# Substitutions in a nanobody against a bacterial nuclear transport factor 2 family protein

The target, a bacterial nuclear transport factor 2 family protein: MSRENVELVRTLYEVWNGRKGREGVIAFLAEDFEFVNPHYALESGTRHGHAGWSQAMDNLDEAFEHHGHEVDEVRDLGDRVLCFTTFVAQTNPDIAAFRQDEPQLWSLRDGKVIRLQWFHDRAEALQAAGLSE

The starting nanobody, numbered sequentially along its chain: QVQLQESGGGSVQPGGSLTLSCAASGYTFSDYFMGWFRQAPGKENEGVAAINRSGSRTTYADSVKGRFTISRDNAKDTVYLRMNSLKPEDTAIYYCASGLSLRYLGSSNSYWGQGTQVTVSS

This is the structural model for those sequences.
């Protein structure tokens, strides 16, 4: 179950980073999916369902011509998977890529993602997961 | 070096109006989303309003919708916050911020101004 969840999340990142991108990810998401922004982000709060996913991705596509996540470390937490990623993006191809640490906490139920929460730093993500370094 | 400098803060009575300005320098202002954030005493920083690169799309916190208007002038490298119908709850230090996307606007990695005080009281 937890090993299957880690494999699912790794496959999800491959799809998200690929040509099908954001649309391919929808197949992994439960109908009651929640996309959770950090409290301090201007877009604070929670977006719901597949429409909520699409809206969050529209915001990224407005800002960046290309974007993706490099997976640096994965922690298996059973029904959750904590990923330390680097967000990599460009506003146009002539500019060096913007790179930013972006931990992500995935929650899963019955082989579907029910929640994604993302963070701006490692300590915040560890606290949300109930971990210490 | 990137610099953001807020101005236009002050004291007003409830129902009053203020316009904040934020002058930017040291980078290509028109490539960035801009936002206004505020921190009241004893409270966490919260987002107030944001505007995309061209100024064609704006976002507001529910608490200020209909009362506040964000705008920008890319020829002057300046973003504005027009605040109408001010309430005591709007009392805070207001900060402008600059980021490459709405997602990262307001993070510790944003460019931040020094803040300007707005006080709403009789």
């Amino acid at each position: 179950m937890s090993r299957e969840n880690v494999e699912l999340v790794r496959t999800l990142y491959e799809v998200w980073n690929g040509r099908k991108g954001r649309e391919g990810v929808i197949a992994f998401l439960a109908e009651d999916f929640e996309f959770v922004n950090p409290h301090y982000a201007l877009e604070s709060g929670t977006r719901h369902g597949h429409a909520g996913w699409s809206q969050a991705m529209d915001n990224l596509d407005e800002a960046f011509e290309h974007h993706g996540h490099e997976v640096d470390e994965v922690r298996d937490l059973g029904d959750r998977v904590l990923c330390f990623t680097t967000f990599v993006a460009q506003t146009n191809p002539d500019i060096a890529a913007f790179r930013q640490d972006e931990p992500q906490l995935w929650s899963l139920r019955d082989g579907k993602v029910i929640r994604l929460q993302w963070f701006h730093d490692r300590a915040e993500a560890l606290q949300a997961a109930g971990l210490s370094e | 070096q990137v610099q953001l400098q807020e101005s236009g803060g002050g004291s007003v009575q409830p129902g009053g109006s203020l316009t904040l300005s934020c002058a930017a320098s040291g980078y290509t202002f028109s490539d960035y989303f801009m936002g206004w954030f505020r921190q009241a005493p004893g409270k966490e920083n919260e987002g107030v309003a944001a505007i995309n690169r061209s100024g064609s799309r704006t976002t507001y916190a529910d608490s200020v919708k209909g009362r506040f208007t964000i705008s920008r002038d890319n020829a002057k490298d300046t973003v504005y916050l027009r605040m109408n119908s001010l309430k005591p709850e709007d009392t805070a230090i207001y900060y402008c911020a600059s980021g490459l996307s709405l997602r990262y606007l307001g993070s510790s990695n944003s460019y931040w101004g020094q803040g300007t005080q707005v006080t709403v009281s009789s």

All structures and changes in binding described here are predictions, not measurements.

## Trial 1: R103M

R103M is predicted to make little difference to binding. In the binder's CDR3, R103 lies against target L60 and W118 and forms a salt bridge with target E102. Methionine gives up the bridge, keeps both nonpolar contacts and adds target F35. The extra hydrophobic contact may offset the lost charge pair. The starting design remains the template, the best design so far, on which the next substitution is made.

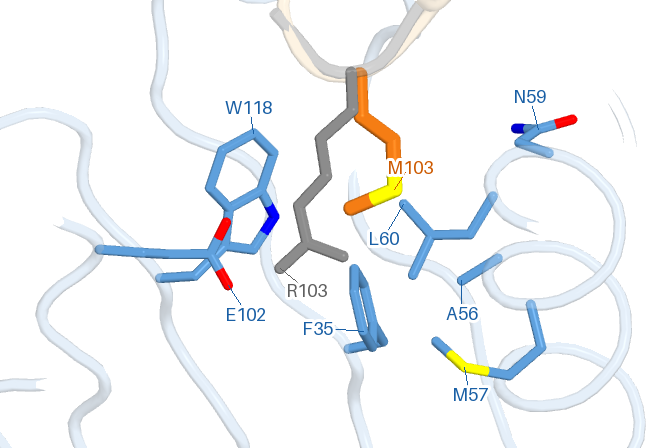
R103M near target F35, L60, E102 and W118, with the old side chain gray, the new one orange and target residues blue. Dashes in these pictures mark polar contacts in a single prediction; only those that persist from model to model count as bonds in the text.

## Trial 2: R57Y

Predicted binding after R57Y is weaker. The binder's R57, in CDR2, forms a salt bridge with E62 on a target helix. Tyrosine has no positive charge to offer this carboxylate, and the variant cannot be placed reliably on the target. R57 stays.

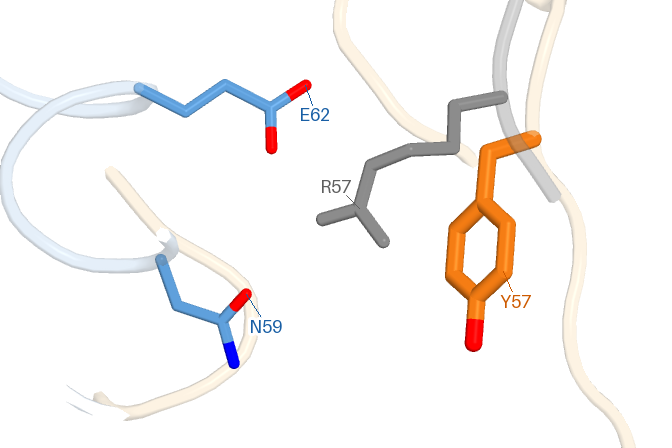
R57Y with target N59 and E62.

## Trial 3: R57M

If the binder is edited by R57M, it is expected to bind less strongly. Methionine is long and flexible like arginine, but it cannot form the bridge to target E62, and the modelled arrangement is again uncertain. Charge appears to matter here more than shape, and the template is unchanged.

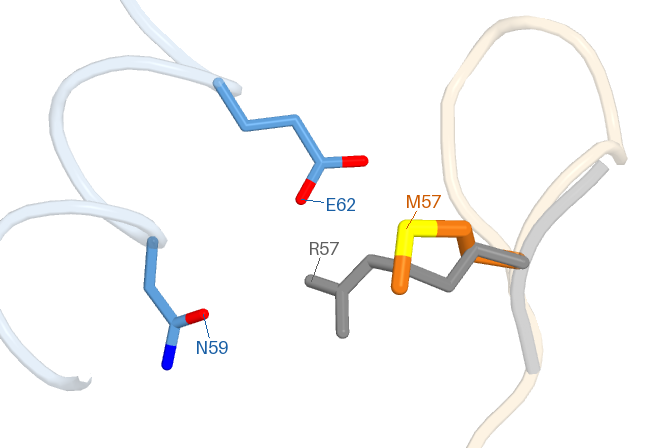
R57M beside target N59 and E62.

## Trial 4: L102F

The computed verdict on L102F is beneficial. Leucine at this CDR3 position touches target loop residues L42 and E43, whereas phenylalanine keeps only E43. Elsewhere, binder R57 settles against target E62, and binder Y104 against target F64 and E102. The gain may therefore come from the neighbors' improved fit. L102F enters the template.

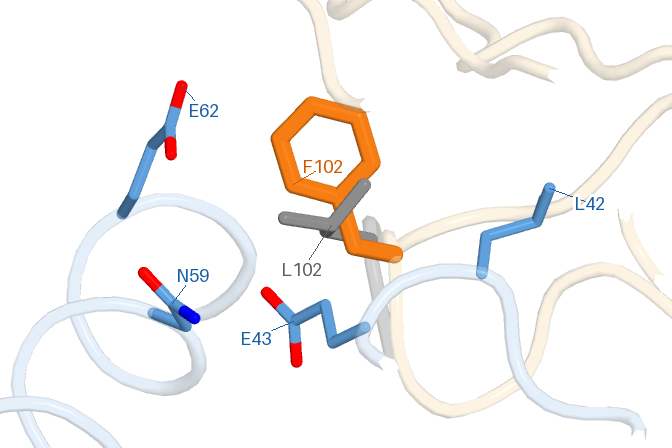
L102F with target L42, E43, N59 and E62.

## Trial 5: R57Y

If R57Y is engineered into this new template, the target is predicted to find it a much looser partner. Binder R57 here rests against target E62, forms the salt bridge with it and hydrogen-bonds to target N59. With tyrosine, no dependable binding geometry emerges, which again suggests a need for the charged group. R57 is retained.

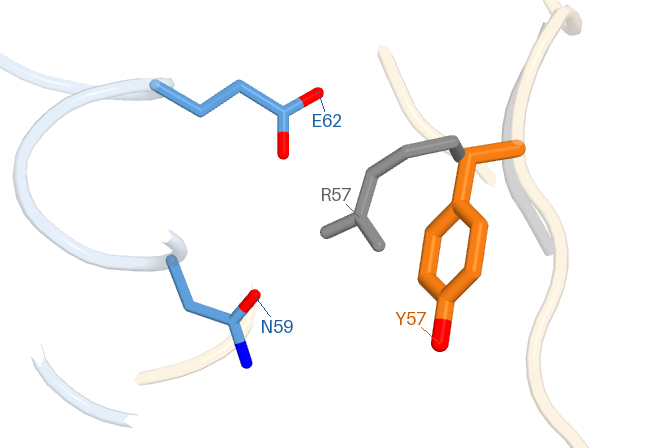
R57Y near target N59 and E62, with the variant laid onto the earlier design's pose.

## Trial 6: A50I

A50I is expected to impair binding severely. The small CDR2 residue A50 sits against target L42. Isoleucine would suit a leucine partner chemically, yet the variant has no well-defined position on the target. A likely explanation is that the branched side chain lacks room. The template keeps A50.

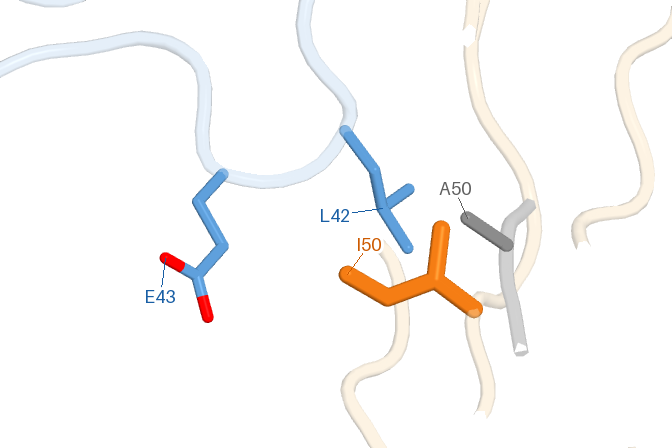
A50I with target L42 and E43.

## Trial 7: G99T

Modelled binding after G99T is much stronger. Glycine at this CDR3 position has no consistent target contact, and threonine only grazes target L42, but the binder shifts on the target. Its framework gains contacts: F37 meets target A41, E46 meets target H39, and G47 forms a backbone-to-backbone hydrogen bond with H39.

In exchange, binder R53 loses a hydrogen bond to the target A63 backbone, binder R57 loses its packing against target E62, and binder L100 leaves target F64. Threonine restricts the backbone more than glycine does, so it may act by shaping CDR3 to favor the new orientation. G99T is carried forward.

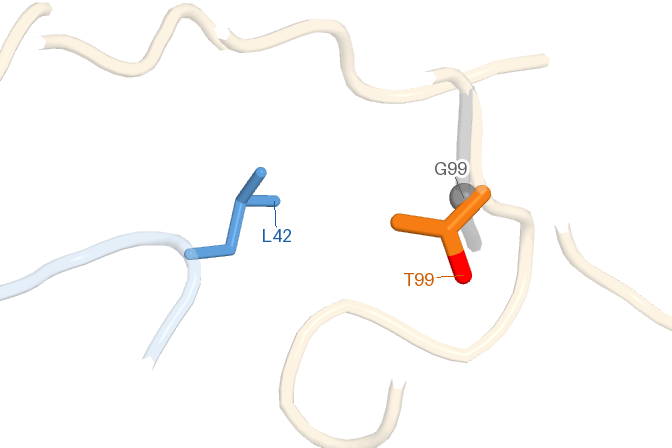
G99T near target L42, with the old binder laid onto the new pose.

## Trial 8: R103V

Edited by R103V, the binder is expected to bind far less strongly. In this template, R103 contacts target F87 and W118 and forms its salt bridge with target E102. Valine retains only W118. Some contacts appear elsewhere, but binder R53 and R57 lose hydrogen bonds to target E62 and D58, respectively. Valine seems too short to compensate for the missing charge as methionine may have done. R103 stays.

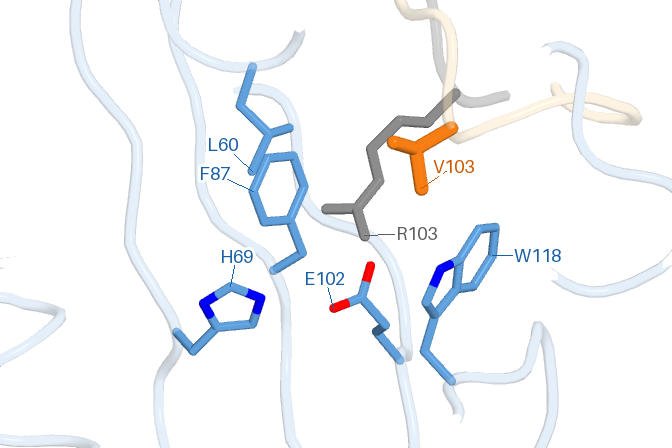
R103V with target L60, F87, E102 and W118.

## Trial 9: R103Q

For R103Q, the computed verdict is strongly detrimental. Glutamine reaches target L60 and W118 but loses F87 and the bridge to target E102. The framework contacts with target H39 and A41 also disappear. Taken together, the variants suggest that this position needs a long side chain with either a positive charge or a hydrophobic end, although methionine was tested only on the starting design. The template is unchanged.

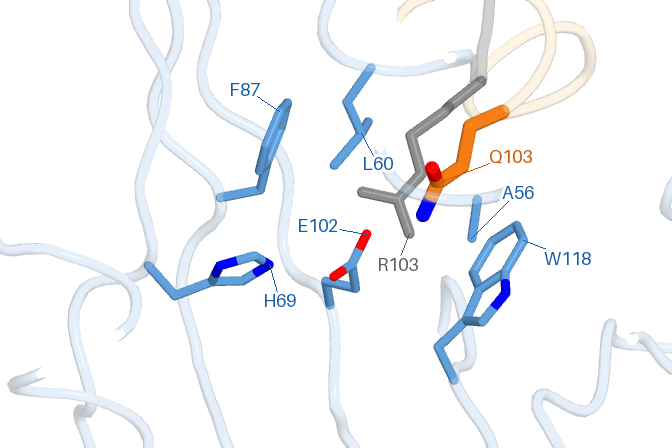
R103Q among target L60, F87, E102 and W118.

## Trial 10: Y104H

With Y104H engineered in, the target is predicted to find the binder a much looser partner. The CDR3 tyrosine lies against target F87, F98, Q100 and H120 and hydrogen-bonds to target E102. Histidine keeps F87, F98 and Q100 but loses H120 and the hydrogen bond, while the binder's framework lets go of target H39 and S44. A polar imidazole may sit poorly beside the phenylalanines and disturb the wider fit. Y104 is retained.

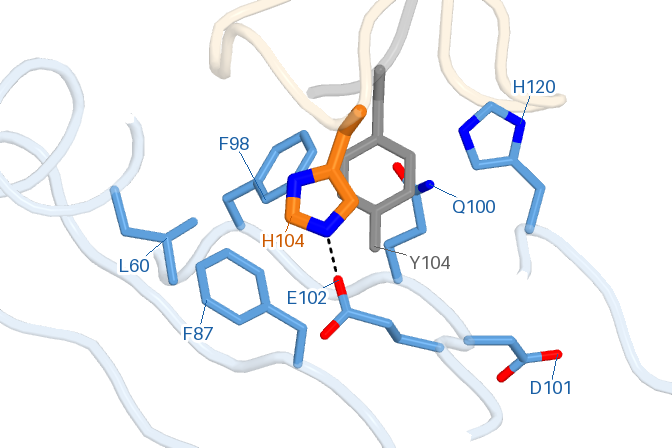
Y104H with target F87, F98, Q100, E102 and H120.

## Trial 11: F102I

F102I is predicted to improve binding. In the current template, binder F102 touches target L42, E43, N59 and A63. Isoleucine keeps all but L42, and binder A50 gains contact with target E43. The more compact hydrophobic side chain may let the surfaces close together between the target's loop and helix. The template now carries G99T/L102I relative to the start.

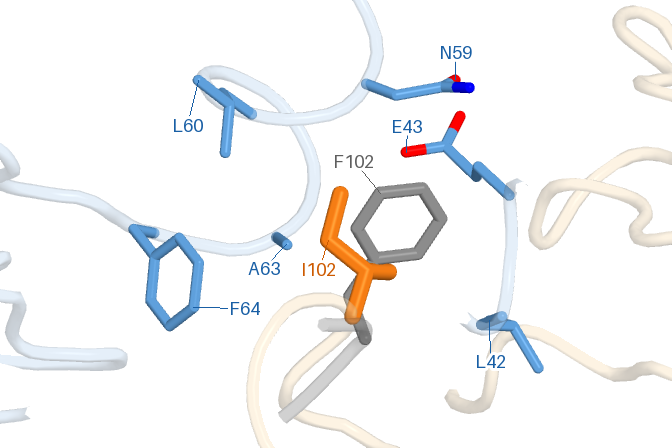
F102I with target L42, E43, N59 and A63.

## Trial 12: N52R

Predicted binding after N52R is much weaker. In CDR2, N52 nestles against target E62 and hydrogen-bonds to it. Arginine might seem a natural partner for glutamate, but the modelled complex becomes unreliable. Binder R53 and R57 already engage E62, so another long, positive side chain may crowd or repel them. N52 stays.

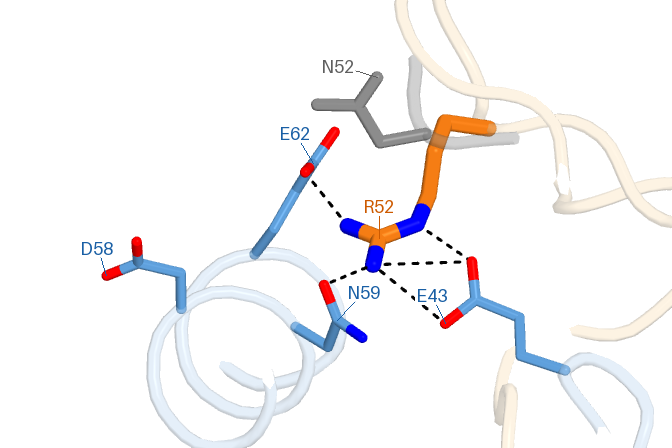
N52R near target D58, N59 and E62.

## Trial 13: F33M

If edited by F33M, the binder is expected to bind far less strongly. F33, in CDR1, covers N59, E62 and A63 on the target helix. With methionine, the binder's placement is uncertain, so no new contacts can be assigned. A flexible chain may be a poor replacement for the ring's broad, rigid face. The template keeps F33.

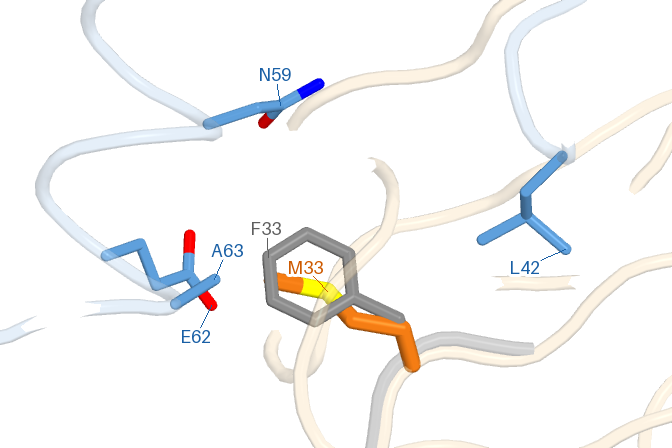
F33M near target N59, E62 and A63, with the variant laid onto the earlier design's pose.

## Trial 14: Y104A

The computed verdict on Y104A is roughly neutral. In this template, binder Y104 contacts only target F98 and Q100, and alanine still touches F98. The tyrosine may contribute less than it did before F102I. Histidine's penalty could thus reflect the earlier template or an ill-suited polar ring, and does not establish a general need for tyrosine. Without a gain, Y104 stays.

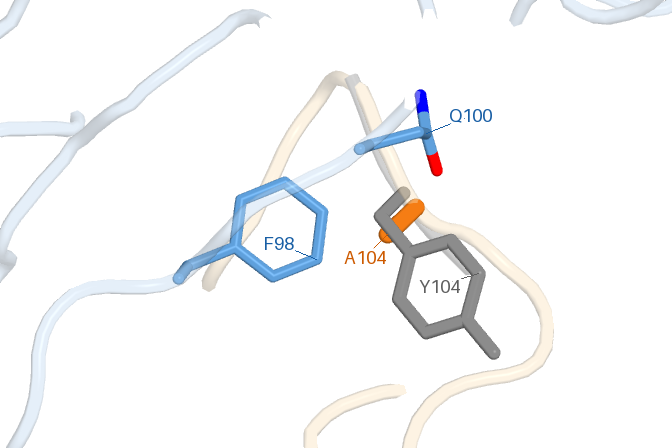
Y104A with target F98 and Q100.

## Trial 15: I102W

If I102W is engineered into the binder, the target is predicted to find it a much looser partner. Isoleucine contacts target E43, N59 and A63. Tryptophan loses A63 but adds a hydrogen bond to N59 and backbone hydrogen bonds with target L42 and E43. Meanwhile, binder F33, A50 and T58 lose their respective contacts with target N59, E43 and Q55. The indole probably exceeds the space that accommodates leucine, phenylalanine and isoleucine, and its new hydrogen bonds do not compensate. I102 is retained.

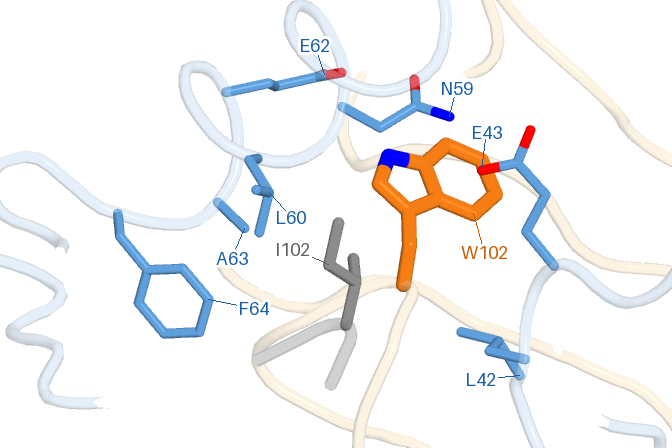
I102W with target L42, E43, N59 and A63.

## What the predictions favor

The best design is G99T/L102I, predicted to bind much more strongly than the starting nanobody, with a confidently modelled interface.

Its sequence: QVQLQESGGGSVQPGGSLTLSCAASGYTFSDYFMGWFRQAPGKENEGVAAINRSGSRTTYADSVKGRFTISRDNAKDTVYLRMNSLKPEDTAIYYCASTLSIRYLGSSNSYWGQGTQVTVSS

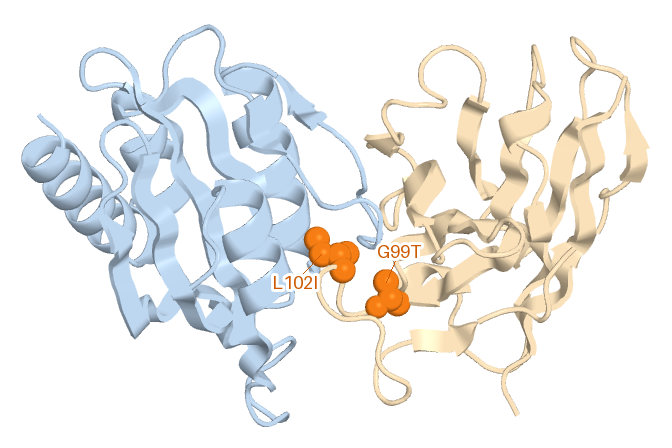
The final complex, with the target pale blue, the binder pale orange and the side chains that differ from the start as orange spheres.

At the target helix bearing N59, E62 and A63, the predictions favor an aromatic ring at binder position 33, a short hydrogen-bonding residue at 52 and arginine at 57. At the target loop around L42 and E43, they favor a small residue at binder position 50 and a moderately sized hydrophobic one at 102, with isoleucine the best tried. Threonine at binder position 99 appears to help indirectly, bringing the framework against target H39 and A41.

Binder position 103 needs a long side chain to meet target L60 and W118. Arginine also pairs with target E102, while methionine is comparable in the starting design. Binder position 104, beside target F98, accepts tyrosine or, in the final template, alanine.

The changes to avoid in the binder are added bulk at 50 or 52, tryptophan at 102, methionine at 33, loss of charge at 57, valine or glutamine at 103, and histidine at 104.